# A nanobody against LolA, side chain by side chain

The surface this nanobody covers on LolA, a bacterial outer membrane lipoprotein carrier protein, combines beta strands, a helix and a leucine-rich loop. It is largely hydrophobic, with polar and charged side chains scattered through it.

Target: MTYKLFAVFFAFFLASEPSLAKSSLTLERIQKTYRGMTQMEGEAEQIKTSPLLLRPLKSNVSLRFDKGLLTWQVEGQEAWQLRFDKNSKPKFINGEKTIKQIPADARDKLDRTISLVHNILTMDPKLDDDFSLSLDKNILTILPKAGKNTVFFQSIAIEFKSNIEIQSISFKTQDDETKLLFKRMKFKSS

Starting nanobody: DVQLQESGGGSVQAGGSLTLSCTASGLIFLILMIGWYRQAPGKERELIATIKKRGEPNYKDSVQGRFIITRDNTGDNTKSTVTLQMNRLKPEDTAVYYCNTFLLVLFFRTWGQGTRVTVSS

Predicted starting complex, target first:
Amino acid sequence: MTYKLFAVFFAFFLASEPSLAKSSLTLERIQKTYRGMTQMEGEAEQIKTSPLLLRPLKSNVSLRFDKGLLTWQVEGQEAWQLRFDKNSKPKFINGEKTIKQIPADARDKLDRTISLVHNILTMDPKLDDDFSLSLDKNILTILPKAGKNTVFFQSIAIEFKSNIEIQSISFKTQDDETKLLFKRMKFKSS
Amino acid sequence: DVQLQESGGGSVQAGGSLTLSCTASGLIFLILMIGWYRQAPGKERELIATIKKRGEPNYKDSVQGRFIITRDNTGDNTKSTVTLQMNRLKPEDTAVYYCNTFLLVLFFRTWGQGTRVTVSS
């Protein structure tokens, strides 16, 4: 009686909660979707918080991904954009002018940071070389492995909607956070 | 890297004035904001004044009306200078003063050694 009753109750419990199954995400599903991504357009509010700021610093950004080319556009006064793909070094554009003079050590840090962003958005398998990925419900946490990370982030967290669209991305250092809160995101996967 | 150099500290009697200077070099085109901070003995470092790339200043209440932050973006594209004019100094203003900055896309900042200000009563 006890083990039959337990099995029936367990099966009934699983069948009666379809919302858990429908709302659940898996790392494999996220990775497959974003590795196959061919196009993305996102509009976000960038929010920087820090003990070193009197108030959060907010700006509007747009992200576009098209066949491997990432464009990160910051809107407002002194607007600029970053363009990056795997086949070339990042290009910084302020207005219509490409910025060419960047000190070598600063260039290296920027290149690695933007390459990391590109790898995150595409769920590139290279992430596993330097980072540990774990999903808890709808929040994917990306942590540097000991001795591997040369960029200064302590953690990166991606919150997904139930339809697997990105709701927010948070980049944290020891004291500071940069959060992208997406107002709108669309993408296509192959 | 953005390189920050603070200067202009020293000793002054209460009621006096000092001018601090902060020179930022390197990736100055990415700088959103430069701030002045201070750390008094036994206290945490605190923000006292900020100025954005377009020159709009903000002040902590304890220095409002006494301190003036200004930014000079003239010269070549590798340097930016910010000054902090400190007037009507009080012994409570005794601290090591630091400048620091926030960059546009992601945080890239480093603390310097600071410049010491001593205000005697």

Numbering runs sequentially along each chain, not by an antibody scheme. All structures and binding effects here come from computation, not experiment. Each variant is built on and compared with the reference, the best design so far.

## CDR2 and the CDR3 tip

Binder Y59 only grazes target L54. What does Y59V do?

Result: The score is essentially unchanged, and the edit is dropped. Valine makes no lasting contact, suggesting that this position contributes little.

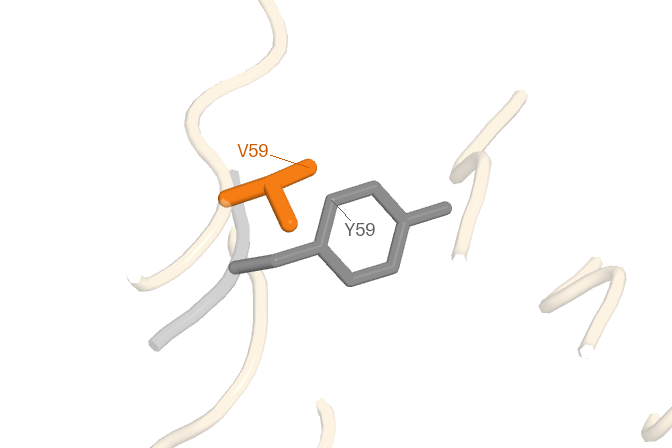
Y59V, with no target residue near enough to draw; close-ups show old side chains in gray, new ones in orange and target residues in blue. Only one of the repeated predictions is pictured each time, with dashes for its possible hydrogen bonds; some don't hold up in repeat predictions, and the text doesn't count them.

Binder L104 rests on target V74, and binder F107 on target K48, D176 and E177. How does L104D/F107N fare?

Result: It is superior by the score and becomes the reference. D104 keeps V74, reaches target W80 and forms a backbone hydrogen bond with target Q46, while N107 has no settled partner. Polar residues may suit these partly polar surroundings, but neither edit is tested alone.

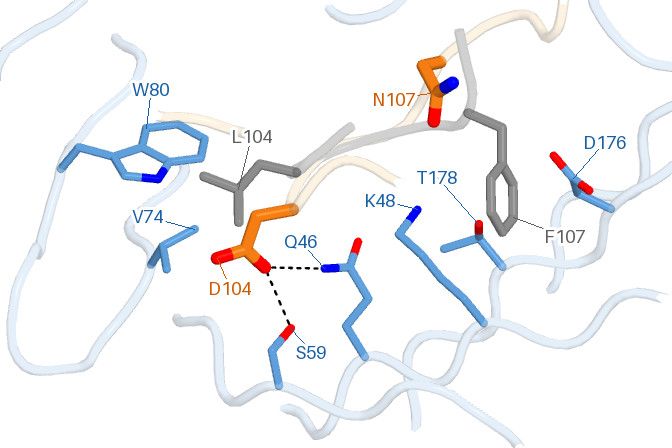
L104D/F107N, with target Q46, K48, V74, W80 and D176.

## CDR1 and CDR2 side chains

Binder L32 lies against target K48. What happens with L32Y?

Result: The modelled interface deteriorates. Tyrosine touches target L57 instead, and binder L103 loses its backbone hydrogen bond to K48. The ring may be too bulky here.

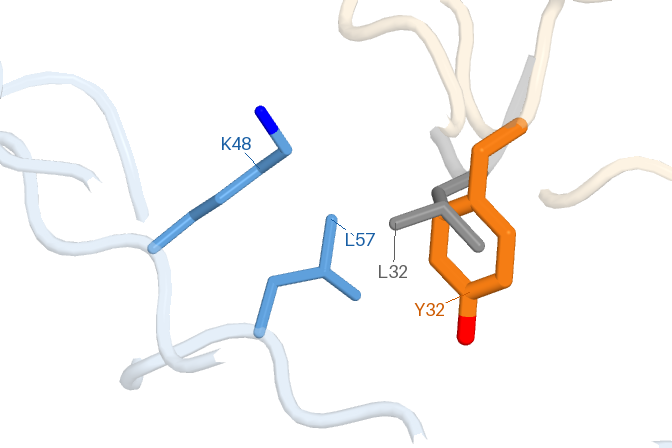
L32Y, with target K48 and L57.

Binder L30 leans on target W80. How does L30K compare?

Result: This variant is far inferior by the score, and its position on LolA cannot be reliably predicted. A charge is probably costly beside this hydrophobic ring.

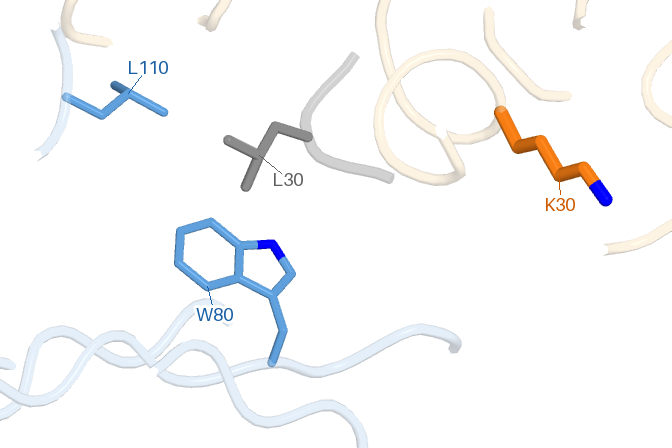
L30K laid onto the earlier design's pose, with target W80 and L110.

Binder R54 touches and hydrogen-bonds to target Q77. What comes of R54L?

Result: The modelled interface deteriorates. Leucine still touches Q77 but cannot hydrogen-bond through its side chain. A sizeable hydrophobic group may be ill suited to this polar spot.

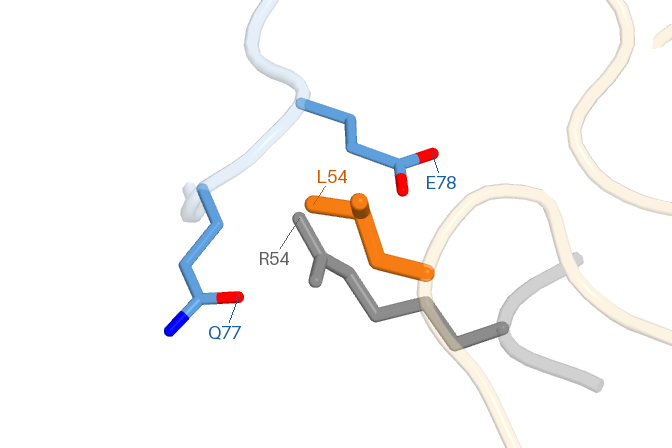
R54L, with target Q77 and E78.

Binder G26 just brushes target P103. What is the effect of G26A?

Result: By the score, it is inferior. Alanine finds no steady partner, and binder Y37 loses its hydrogen bond to the backbone of target L52. Local contacts don't explain this, though glycine's flexibility may matter.

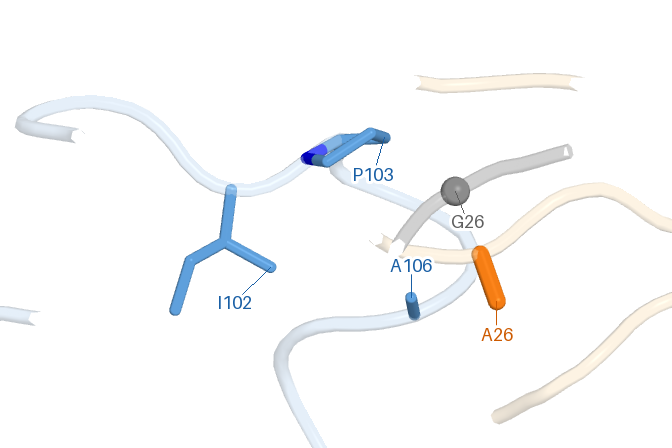
G26A, with target I102, P103 and A106.

## CDR3 and its neighbouring loops

Binder R54 still bonds to target Q77, while binder L103 makes a backbone hydrogen bond with target K48. What about R54G/L103W?

Result: The modelled interface improves, making this the reference. G54 has no steady contact, so the Q77 bond appears dispensable, and W103 keeps the K48 bond. Binder F29 gains a backbone hydrogen bond with target W80, and binder L32 reaches target S59. The loops may settle more favorably, but the credit cannot be divided.

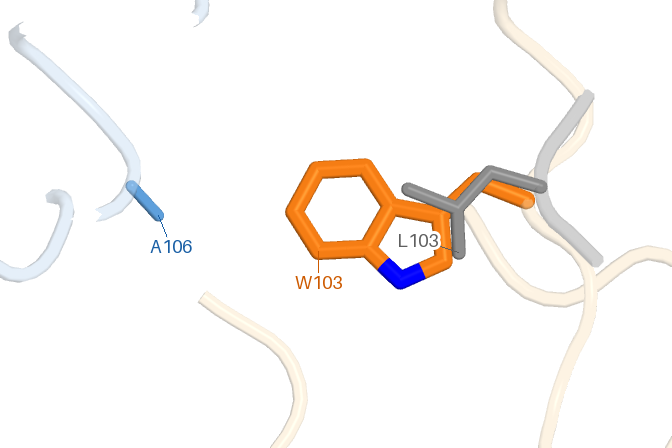
L103W from the R54G/L103W variant, with target A106.

Binder L32 now touches target K48, L57 and S59, and binder F102 covers target S50, L52, L53 and L57. How does L32F/F102Y perform?

Result: The pair is inferior by the score. The nanobody shifts, leaving F32 against target L57 and E78, and Y102 with only L52 and L53. Crowding at position 32 would fit the L32Y outcome, though the new hydroxyl at 102 could also contribute.

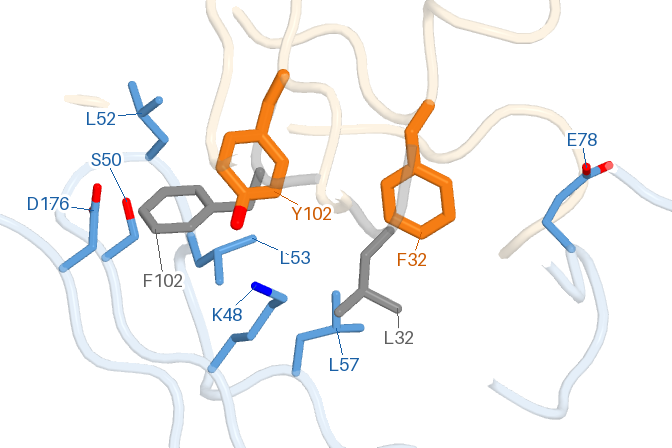
L32F/F102Y, with target K48, S50, L52, L53, L57 and E78.

Binder D104 hydrogen-bonds to target Q46 and S59 and touches V74. Binder R109 lies on target L52 and forms a salt bridge with D176. What follows from D104N/R109K?

Result: The score holds about level, and the reference stays. N104 retains V74 and a backbone bond to Q46, while lysine preserves both the L52 contact and the salt bridge. These conservative swaps seem to keep the chemistry that matters.

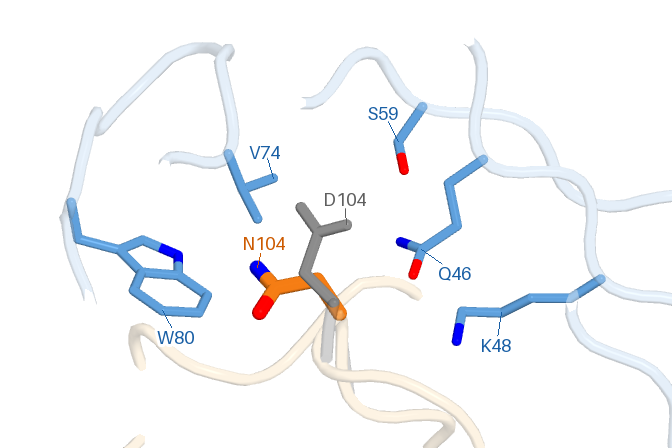
D104N from the D104N/R109K variant, with target Q46, K48, S59, V74 and W80.

Binder K52 touches target L57, and binder F108 nestles among target K109, L110, T113 and F152. What does K52D/F108W bring?

Result: The modelled interface deteriorates. D52 has no stable contact, and W108 trades T113 and F152 for target A106. Aspartate may be too short, tryptophan too large, or both.

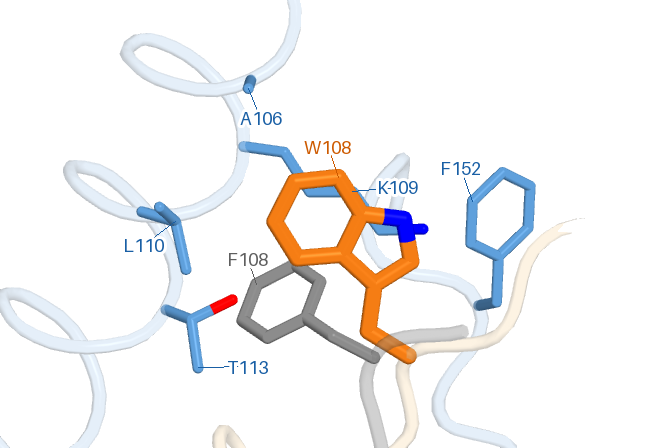
F108W from the K52D/F108W variant, with target A106, K109, L110, T113 and F152.

Binder R109 still spans target L52 and D176. What happens with R109L?

Result: The modelled interface deteriorates sharply. Leucine scarcely reaches either residue, and binder N107 loses a hydrogen bond it had acquired to the D176 backbone. Since the lysine variant held up, a long, positive side chain appears important.

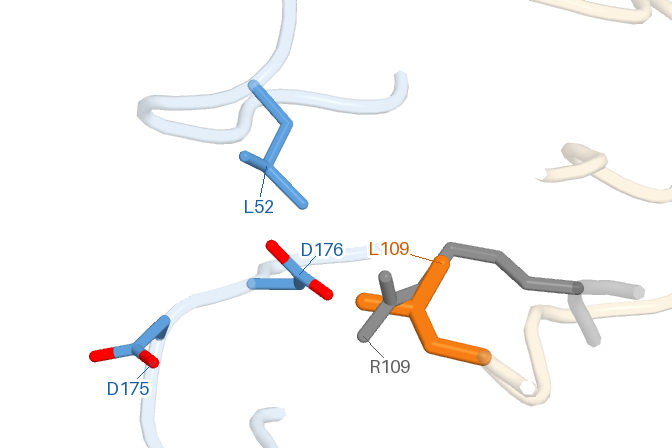
R109L, with target L52, D175 and D176.

Binder K53 contacts target E78, and binder F108 sits between the target's helix and F152. How does K53H/F108W fare?

Result: It is far inferior by the score. H53 stays on E78, while W108 touches only target A106 and K109. Tryptophan again misses T113 and F152, suggesting a poor fit, although it is never tested alone.

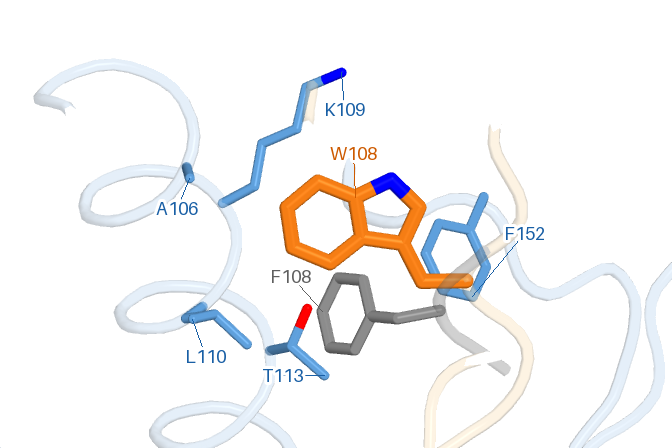
F108W from the K53H/F108W variant, with target A106, K109, L110, T113 and F152.

## Around the target's aromatic residues

Binder L106 touches target W72, F153 and F171, and its backbone hydrogen-bonds to target Q46, K48 and T178. What does L106I do?

Result: The modelled interface deteriorates. The pose changes, and isoleucine lands on the target's helix at A106, K109, L110 and T113. Branching next to the backbone probably fits the aromatic pocket poorly.

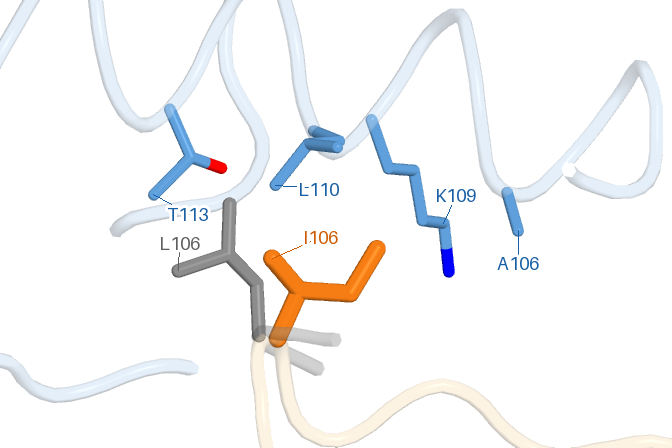
L106I, with the old binder laid onto the new pose beside target A106, K109, L110 and T113.

Binder L27 rests on target I102, and binder L106 occupies that aromatic pocket. What is the outcome of L27I/L106E?

Result: The score marks it as far inferior. I27 keeps I102, but E106 gives up leucine's contacts, touching target F152 and hydrogen-bonding to T113. The pocket likely disfavors a charge, though L27I could share responsibility.

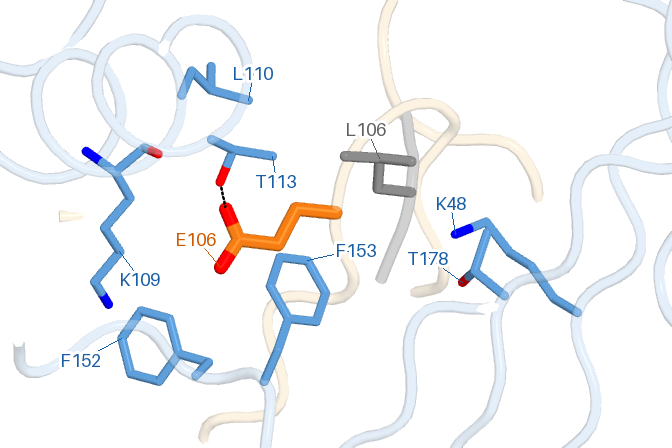
L106E from the L27I/L106E variant, with target K48, L110, T113, F152, F153 and T178.

Binder L30 remains against target W80. How does L30Y compare?

Result: The modelled interface deteriorates greatly. Tyrosine still touches W80, but binder F29 loses its backbone bond to that residue. Taken with L30K, this suggests the site prefers a compact, nonpolar side chain.

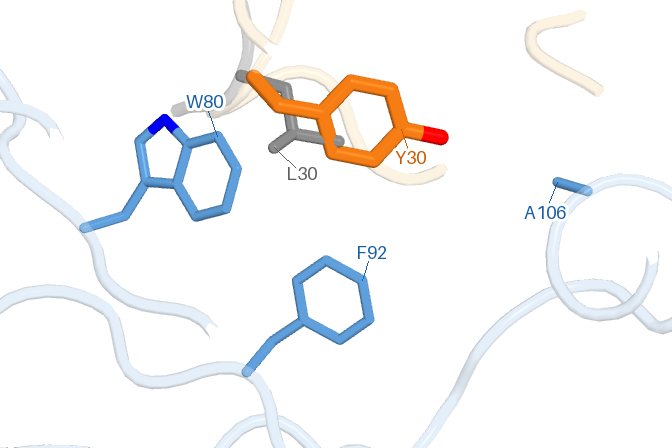
L30Y, with target W80, F92 and A106.

Binder V105 also touches target W80. What comes of V105L?

Result: This variant is superior by the score and becomes the reference. L105 contacts both W80 and target W72, and binder L27 reaches target F92, although binder D104 loses its backbone bond to Q46. The longer side chain plausibly fills space between the tryptophans.

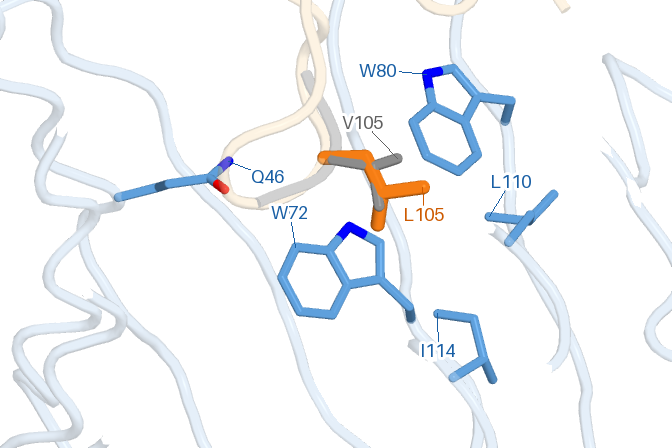
V105L, with target Q46, W72, W80, L110 and I114.

## The full interface

The best design carries R54G/L103W/L104D/V105L/F107N. It is far superior to the start by the score, and its interface is predicted with confidence.

Final nanobody: DVQLQESGGGSVQAGGSLTLSCTASGLIFLILMIGWYRQAPGKERELIATIKKGGEPNYKDSVQGRFIITRDNTGDNTKSTVTLQMNRLKPEDTAVYYCNTFWDLLNFRTWGQGTRVTVSS

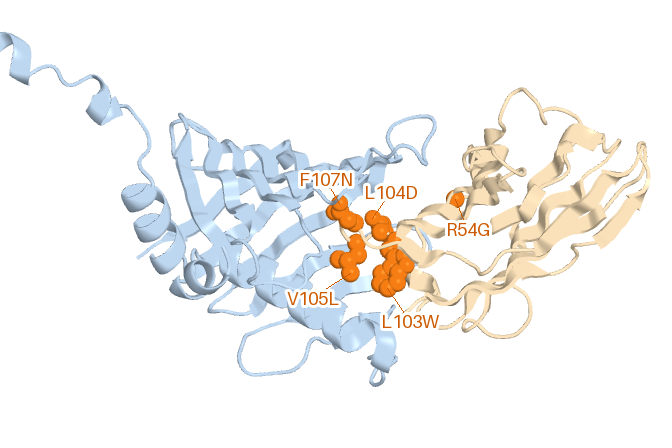
The final complex, with LolA in pale blue, the nanobody in pale orange and side chains that differ from the start as orange spheres.

## What LolA wants from a binder

The predictions favor leucines against the target's aromatic residues: binder L30 at W80 and F92, L105 at W72 and W80, and L106 at W72, F153 and F171. Binder F29, F102 and F108 add hydrophobic cover, while framework Y37, L47 and W111 hold the target's leucine-rich loop.

Polar contacts complete the modelled fit. CDR3's backbone bonds to target Q46, K48 and T178, and binder position 109 favors a long, positive side chain facing target D176. Introduced together, binder D104 and N107 end up hydrogen-bonding to target Q46 and S59, and to T178 and nearby backbone, respectively. G54 and W103 are likewise supported only as a pair.

On the binder, the predictions argue against lysine or tyrosine at 30, tyrosine at 32, alanine at 26, isoleucine at 106 and leucine at 54 or 109. Evidence from paired edits also cautions against phenylalanine at 32, glutamate at 106 and tryptophan at 108.